Substitutions in a nanobody designed against chorismate mutase

The target was chorismate mutase from Spirochaetota.

Target sequence: MDMERRLFAVRAATQLDRDNREEIIDAVCDMYDRVCETNGIGVPDMVSIMFTMTSDLRTTNPATALRSRDERFAVPLFCMQEPDVDNMLARTIRLIIHYYAPGHHVPKAVYLHGATRLRPDLSR

Starting nanobody, numbered sequentially along the chain: QVQLQESGGGLVQAGGSLRLSCAASGNTSSLSIYGWYRQAPGKEREFVAGILDGSTYYADSVKGRFTISRDNAKNTVYLQMNSLKPEDTAVYYCAAITDDNLLQYWGQGTQVTVSS

Predicted starting complex, target first:
Amino acid sequence: MDMERRLFAVRAATQLDRDNREEIIDAVCDMYDRVCETNGIGVPDMVSIMFTMTSDLRTTNPATALRSRDERFAVPLFCMQEPDVDNMLARTIRLIIHYYAPGHHVPKAVYLHGATRLRPDLSR
Amino acid sequence: QVQLQESGGGLVQAGGSLRLSCAASGNTSSLSIYGWYRQAPGKEREFVAGILDGSTYYADSVKGRFTISRDNAKNTVYLQMNSLKPEDTAVYYCAAITDDNLLQYWGQGTQVTVSS
């Protein structure tokens, strides 16, 4: 029995200043890179990525943003609209990544308020 | 529900200082990130400062002049604004985001006017 590998899920989110194609592409790619780096996730270990976006964003599909860097990116991608509810964050794109990692792994979510505005810096 | 209430705004001469306060009430244990935003007439609302677990973040336009801090015992977040400039004139809003990153709450805003 291989007790070293298990399926995990991790969430991330990024907030845009405006509904702009280039800003969305940069923010999505930055969010993806940070959550993968923070959790040690490689593409071969990924099963799927699901995105949501708030209804006030319309210019770019988040899944297309990832493929704009590598057209051969083969991880299944899906994008949905976030439900409109009271007190929701505006101009927000979220993801969940399903992936395999060693059994002792602890997923760490990454939440960005703008591209680098609230970057987790574990040192002061 | 969470409520945020700002205080401390007003009129100040350029070069002066103000301290804004944001008191949080209600289910505040679910809040994680606090921040200050501002909106000048005819402009979009912009980020000023944020605090998460003691780590602080600032917009470039206010670095070195503004300081965000939190008093956990009072559930209050502060913005110390020094060396104020006319360009800092705006309505200042407190905001907080829940620890699951799903909800954001806003205060009503407090006016800061910096005269030359």

All structures and outcomes described here are computed predictions that have not been verified by measurement.

1. With valine in place of Ile97, tyrosine in place of Leu102 and leucine in place of Gln104, all in CDR3, the binder was predicted to hold the target more loosely than the running best, the starting design. Ile97 had rested against target Leu89 and His113, and Gln104 had touched target Leu89 and paired its backbone with that of target Asn87. Leu102 had only grazed the surface. No reliable binding arrangement emerged, so the loss could not be traced to a contact.

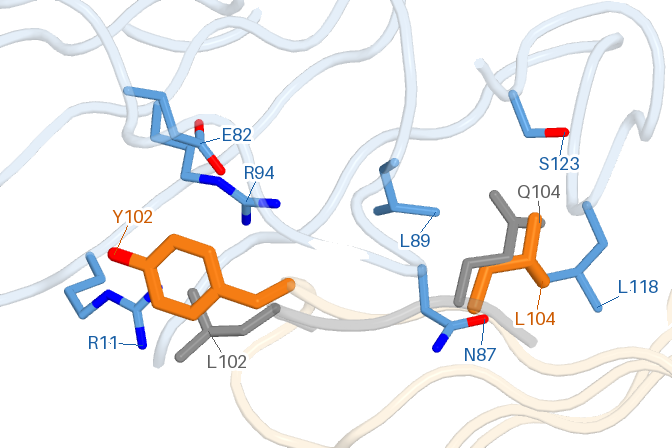
Tyrosine in place of Leu102 and leucine in place of Gln104, with old side chains gray, new ones orange and target residues, including Asn87, Leu89 and Arg94, blue. The close-ups each come from a single predicted structure, whose polar contacts are dashed; the text goes by what most predictions agree on, which may be fewer bonds.

2. Serine in place of Asn101, asparagine in place of Gln104 and serine in place of Tyr105 within CDR3 were predicted to disfavor binding. Asn101 had hydrogen-bonded to target Arg94 and lain against target Tyr111, while Tyr105 had leaned on target Asn87. The smaller side chains may have left these surfaces uncovered, although the candidate's position was uncertain.

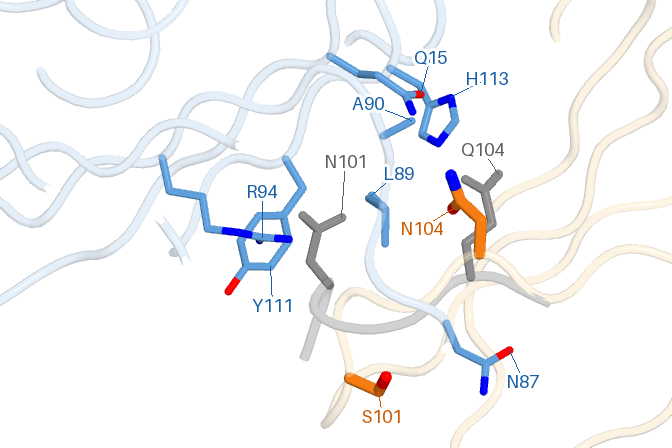
Serine in place of Asn101 and asparagine in place of Gln104, overlaid on the earlier pose beside target Asn87, Arg94 and Tyr111.

3. With tyrosine in place of Ile97, phenylalanine in place of Asn101 and threonine in place of Gln104, predicted binding fell. The altered CDR3 could not be placed dependably. Phenylalanine lacks the amide that Asn101 had offered target Arg94, and tyrosine might have crowded target Leu89 and His113, but neither effect was isolated.

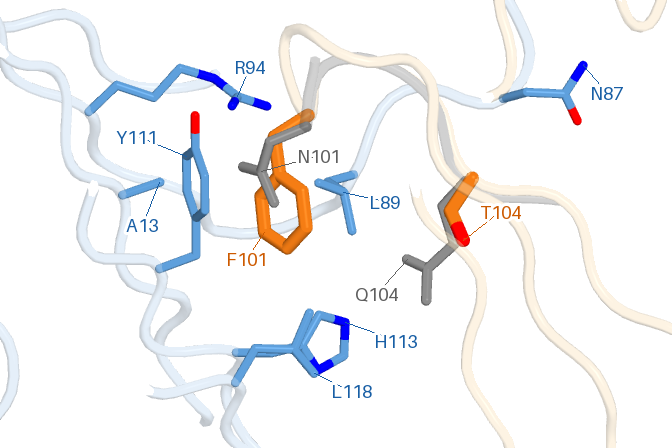
Phenylalanine in place of Asn101 and threonine in place of Gln104, with target Asn87, Arg94 and Tyr111.

4. After CDR3 received phenylalanine in place of Asp99, leucine in place of Asn101 and asparagine in place of Leu103, its modelled grip was looser than that of the running best. Asp99 had only brushed target Tyr111, whereas Leu103 had sat against target Asn87. The new contacts were unresolved, but leucine at position 101 could not have supplied a side-chain hydrogen bond to target Arg94.

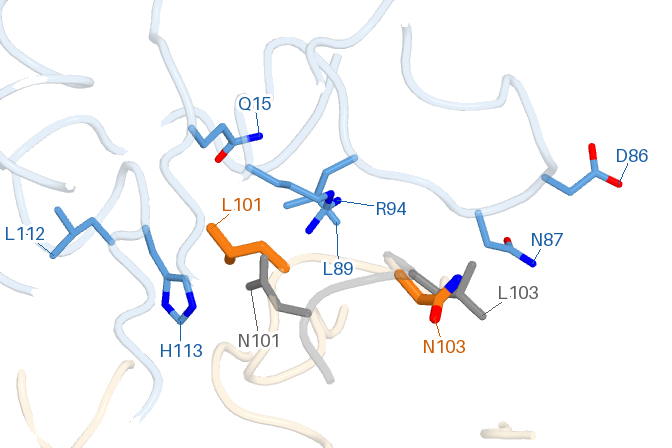
Leucine in place of Asn101 and asparagine in place of Leu103, with target Asn87 and Arg94.

5. Glycine in place of Asn101, leucine in place of Gln104 and aspartate in place of Tyr105 disfavored binding in the prediction. CDR3 thereby gave up both the amide facing target Arg94 and the aromatic ring beside target Asn87. Either loss could have mattered, and no trustworthy complex was available to distinguish them.

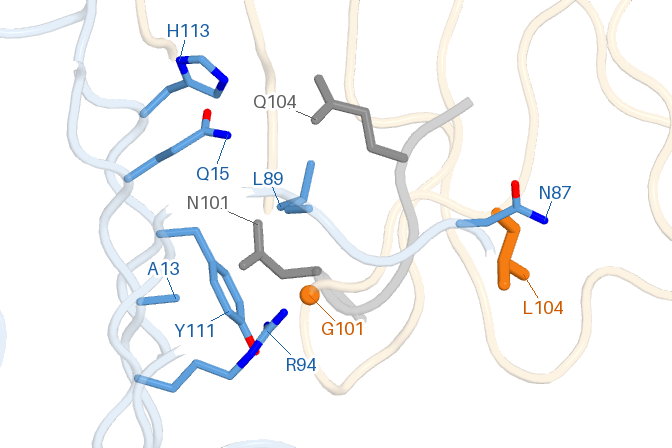
Glycine in place of Asn101 and leucine in place of Gln104, with target Asn87, Leu89 and Arg94.

6. With asparagine in place of Ser55 in CDR2, and tyrosine in place of Asp100 and glutamine in place of Leu103 in CDR3, computed binding declined. Ser55 had made no lasting contact, and Leu103 had touched target Asn87. The hydrogen bond from Asp100 to target Arg11 had involved the backbone, so a new side chain need not have broken it. With the candidate's placement unsettled, the contacts did not explain the result.

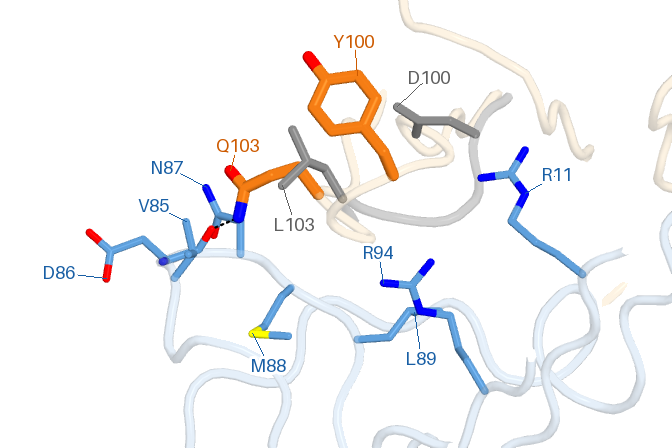
Glutamine in place of Leu103 and tyrosine in place of Asp100, with target Arg11 and Asn87.

7. Given threonine in place of Ile33, tyrosine in place of Ile97 and isoleucine in place of Leu102, the binder was expected to hold on more loosely than the running best. Ile33 in CDR1 had met target Leu118, and Ile97 in CDR3 had met target Leu89. More polar replacements may have suited these leucines less well, though no clear structure supported this inference.

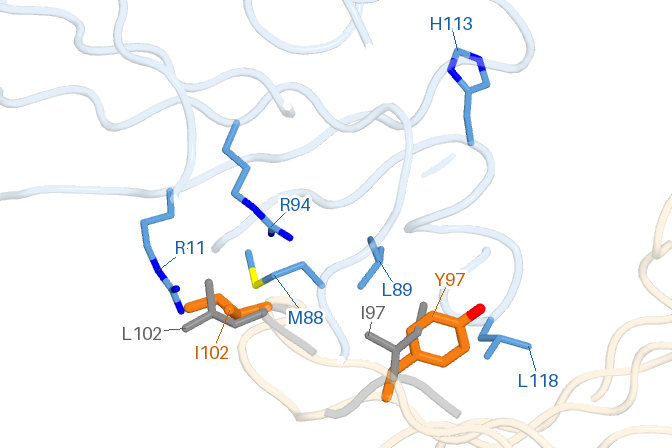
Isoleucine in place of Leu102 and tyrosine in place of Ile97, with target Leu89, His113 and Leu118.

8. Serine in place of Tyr57 in CDR2, with aspartate in place of Asn101 and tyrosine in place of Leu102 in CDR3, was predicted to favor binding. Asp101 kept the backbone hydrogen bond to target Arg94 and the contact with target Tyr111, while gaining a salt bridge to Arg94 and a hydrogen bond to target His113. Tyr102 lay against target Arg11, Glu82 and Arg94, where leucine had made at most glancing contact. Ser57 retained target Arg119 but lost target Leu118, and binder Leu52 gained contact with target Leu122. A negative charge and a broad ring plausibly suited the arginine-bearing patch, although Tyr102 had not been enough in candidate 1. This candidate became the running best, and all three substitutions were carried forward.

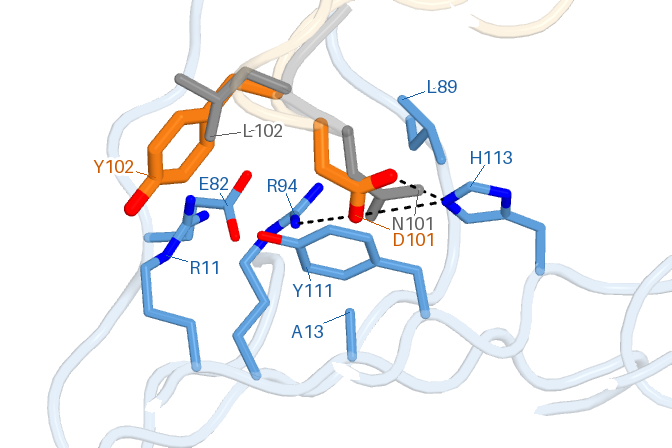
Aspartate in place of Asn101 and tyrosine in place of Leu102, with target Arg11, Glu82, Arg94 and His113.

9. With lysine in place of Asp100, phenylalanine in place of Tyr102 and proline in place of Leu103, predicted binding fell sharply. No dependable complex was obtained. Lysine put a positive charge at a position next to target Arg11, phenylalanine removed the ring's hydroxyl, and proline may have distorted CDR3 where it passed target Asn87.

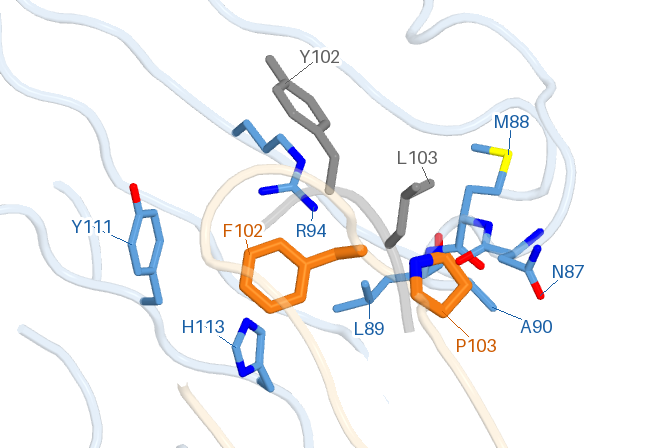
Phenylalanine in place of Tyr102 and proline in place of Leu103, overlaid on the earlier pose beside target Asn87, Met88 and Arg94.

10. After receiving arginine in place of Ser57, tryptophan in place of Tyr58 and lysine in place of Asp101, the binder was predicted to hold on far more loosely than the running best. In CDR2, Ser57 had touched target Arg119, while Tyr58 had lacked a steady partner. The new geometry was uncertain, but reversing the charge at position 101 probably exchanged the salt bridge to target Arg94 for repulsion.

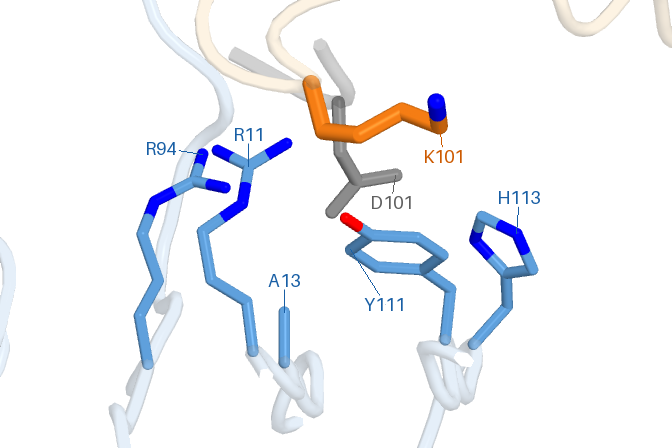
Lysine in place of Asp101, with target Arg11, Arg94, Tyr111 and His113.

11. Glutamine in place of Ser57 and tyrosine in place of Ala59 in CDR2, with asparagine in place of Tyr105 in CDR3, strongly disfavored modelled binding. Ala59 had made no consistent contact. Removing the ring beside target Asn87 or adding bulk near target Arg119 might have contributed, but the candidate had no well-defined position to account for so large a loss.

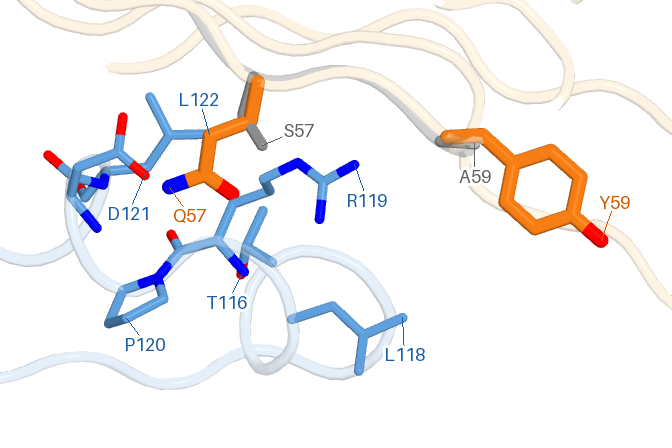
Glutamine in place of Ser57 and tyrosine in place of Ala59, overlaid on the earlier pose beside target Arg119, Pro120 and Asp121.

12. With glutamate in place of Ser55, tryptophan in place of Tyr102 and glutamine in place of Leu103, computed binding fell. The binder sat differently on the target. In CDR2, where serine had skimmed target Leu122, Glu55 formed a salt bridge with target Arg117. Trp102 no longer met target Arg11 and Glu82, instead lying among target Ala13, Leu89, Arg94, Tyr111 and Leu118 and hydrogen-bonding to target Thr92. Gln103 touched target Val85 and Asn87 and bonded to the backbone of target Asp86. These apparently favorable contacts did not explain the decline.

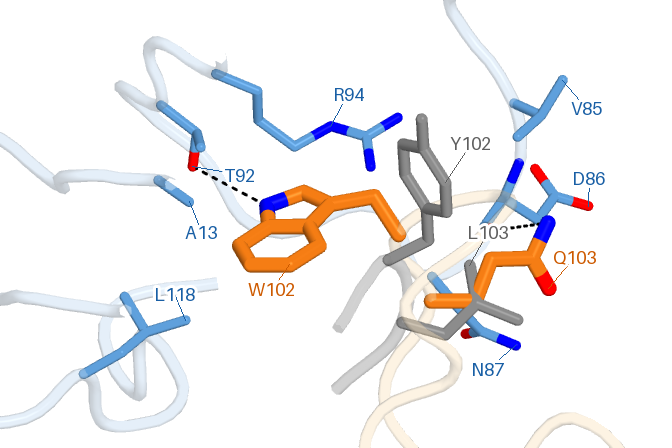
Tryptophan in place of Tyr102 and glutamine in place of Leu103, with target Asp86, Asn87, Thr92 and Arg94.

13. Given arginine in place of Leu52, phenylalanine in place of Ser57 and glycine in place of Asp101, the binder had a much looser predicted hold than the running best. In CDR2, Leu52 had rested on target Leu122 and Arg124, and Ser57 on target Arg119. Glycine removed the carboxylate paired with target Arg94 and may have made CDR3 more flexible. The new contacts could not be established.

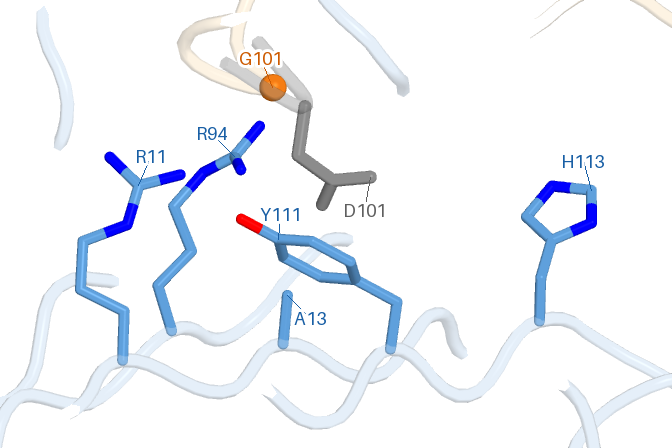
Glycine in place of Asp101, with target Arg94, Tyr111 and His113.

14. Phenylalanine in place of Gly50, tyrosine in place of Leu52 and asparagine in place of Leu103 were predicted to disfavor binding heavily. Gly50 had not steadily engaged the target. Two new rings in CDR2 could have crowded the target loop around Leu122 and Arg124, while CDR3 lost the leucine beside target Asn87. Without a reliable complex, both explanations remained tentative.

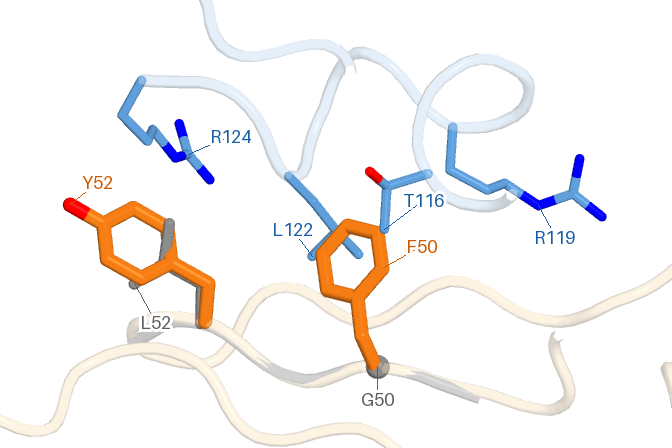
Tyrosine in place of Leu52 and phenylalanine in place of Gly50, overlaid on the earlier pose beside target Arg119, Leu122 and Arg124.

15. With lysine in place of Leu52, asparagine in place of Ser57 and tyrosine in place of Asp101, modelled binding dropped. The binder shifted, leaving Lys52 only brushing target Leu122 and Ser123, Asn57 without a stable partner, and framework Phe47 parted from target Ala115. Tyr101 kept the backbone hydrogen bond to target Arg94, bonded to target His113 and the Leu112 backbone, and touched target Ala13, Leu89 and Tyr111. These contacts apparently did not offset the lost salt bridge and the sparser CDR2 contact.

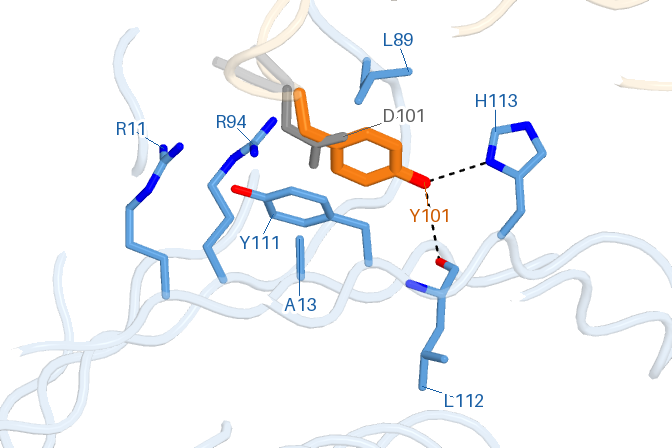
Tyrosine in place of Asp101, with target Arg94, Tyr111, Leu112 and His113.

16. After taking tyrosine in place of Ser55 and tryptophan in place of both Asp101 and Tyr102, the binder was expected to hold on far more loosely than the running best. Ser55 in CDR2 had scarcely reached target Leu122, whereas both CDR3 residues had engaged target Arg94. Adjacent tryptophans offered no negative charge and may have been too bulky, although their placement could not be determined.

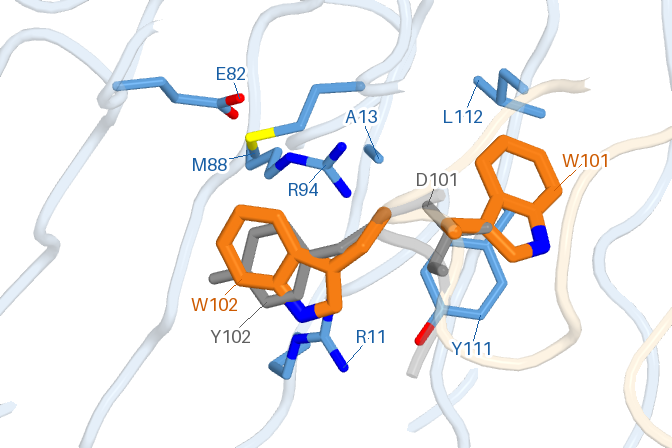
Tryptophan in place of both Asp101 and Tyr102, with target Arg11, Glu82, Arg94 and Tyr111.

17. Arginine in place of both Leu52 and Ser55 in CDR2, with valine in place of Ile97 in CDR3, was predicted to favor binding strongly. The binder shifted, and both CDR2 positions exchanged their contacts around target Leu122 for target Asp121, which Arg52 lay against and Arg55 engaged in a salt bridge. Val97 met target Leu118 instead of Leu89 and His113. Binder Ile33 gained target Arg119 and Pro120, and framework Tyr37 gained target Arg117. Binder Phe47 and Ser57 left target Ala115 and Arg119, respectively, and Asp101 lost its hydrogen bond to target His113. The salt bridge and new packing presumably outweighed these losses and any repulsion from target Arg119, close to both new arginines. Val97 and Arg52 had appeared in candidates 1 and 13, which fared worse, so context probably mattered. This candidate became the running best, with all three substitutions retained.

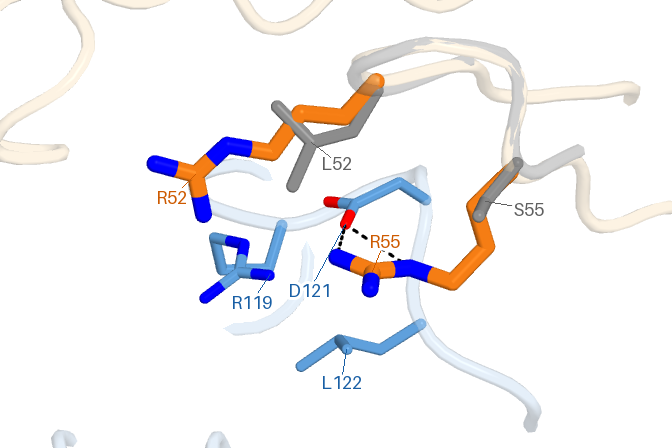
Arginine in place of both Leu52 and Ser55, with the old binder overlaid on the new pose beside target Arg119, Asp121 and Leu122.

18. With arginine in place of Gly50, valine in place of Ile51 and glutamate in place of Asp101, predicted binding fell steeply. Both CDR2 residues had only grazed the target near Asp121. Asp101 had formed salt bridges with target Arg11 and Arg94 and a hydrogen bond with target Tyr111. Glutamate kept the charge but may have been too long, or arginine may not have fitted the space left by glycine. No credible arrangement emerged to separate these possibilities.

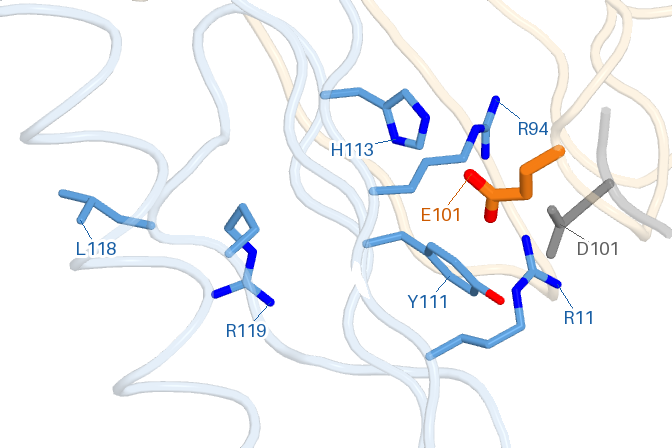
Glutamate in place of Asp101, with target Arg11, Arg94 and Tyr111.

Candidate 17 was the best overall, with a confidently modelled interface and far better predicted binding than the starting design. It carried Arg52, Arg55, Ser57, Val97, Asp101 and Tyr102.

Final sequence: QVQLQESGGGLVQAGGSLRLSCAASGNTSSLSIYGWYRQAPGKEREFVAGIRDGRTSYADSVKGRFTISRDNAKNTVYLQMNSLKPEDTAVYYCAAVTDDDYLQYWGQGTQVTVSS

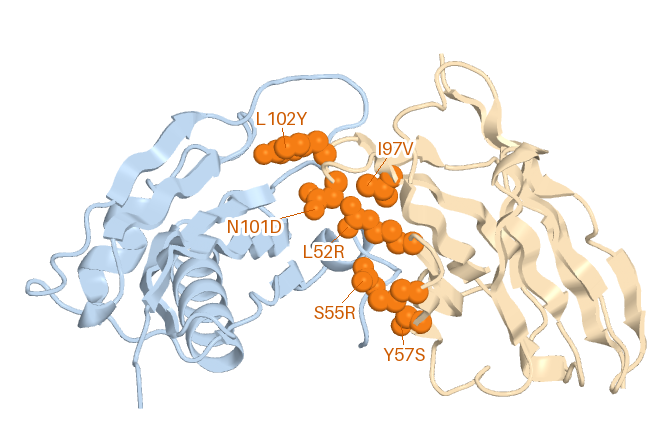
The whole final complex, with the target pale blue, the binder pale orange and side chains that differ from the start as orange spheres.

Substitutions always came in groups, so preferences at single positions remained inferences. In CDR3, the predictions favored a short acidic side chain at 101, facing target Arg11, Arg94 and Tyr111, and tyrosine at 102, against target Glu82, Met88 and Arg94. They also favored keeping Asp100 beside target Arg11, and hydrophobic Leu103, polar Gln104 and aromatic Tyr105 around target Asn87.

Along the target's C-terminal stretch, the predictions favored arginines at binder positions 52 and 55 and a small polar serine at 57 around target Asp121, together with a compact valine at 97 against target Leu118. Binder Ile33 and Phe47 supplied nonpolar surface for target Pro120, and the framework rings of Tyr37 and Trp106 met target Arg117.

The predictions disfavored combinations that replaced binder Asp101, even with glutamate, altered positions 103 to 105, or introduced large side chains at 50, tyrosine at 97 or tryptophan at 102.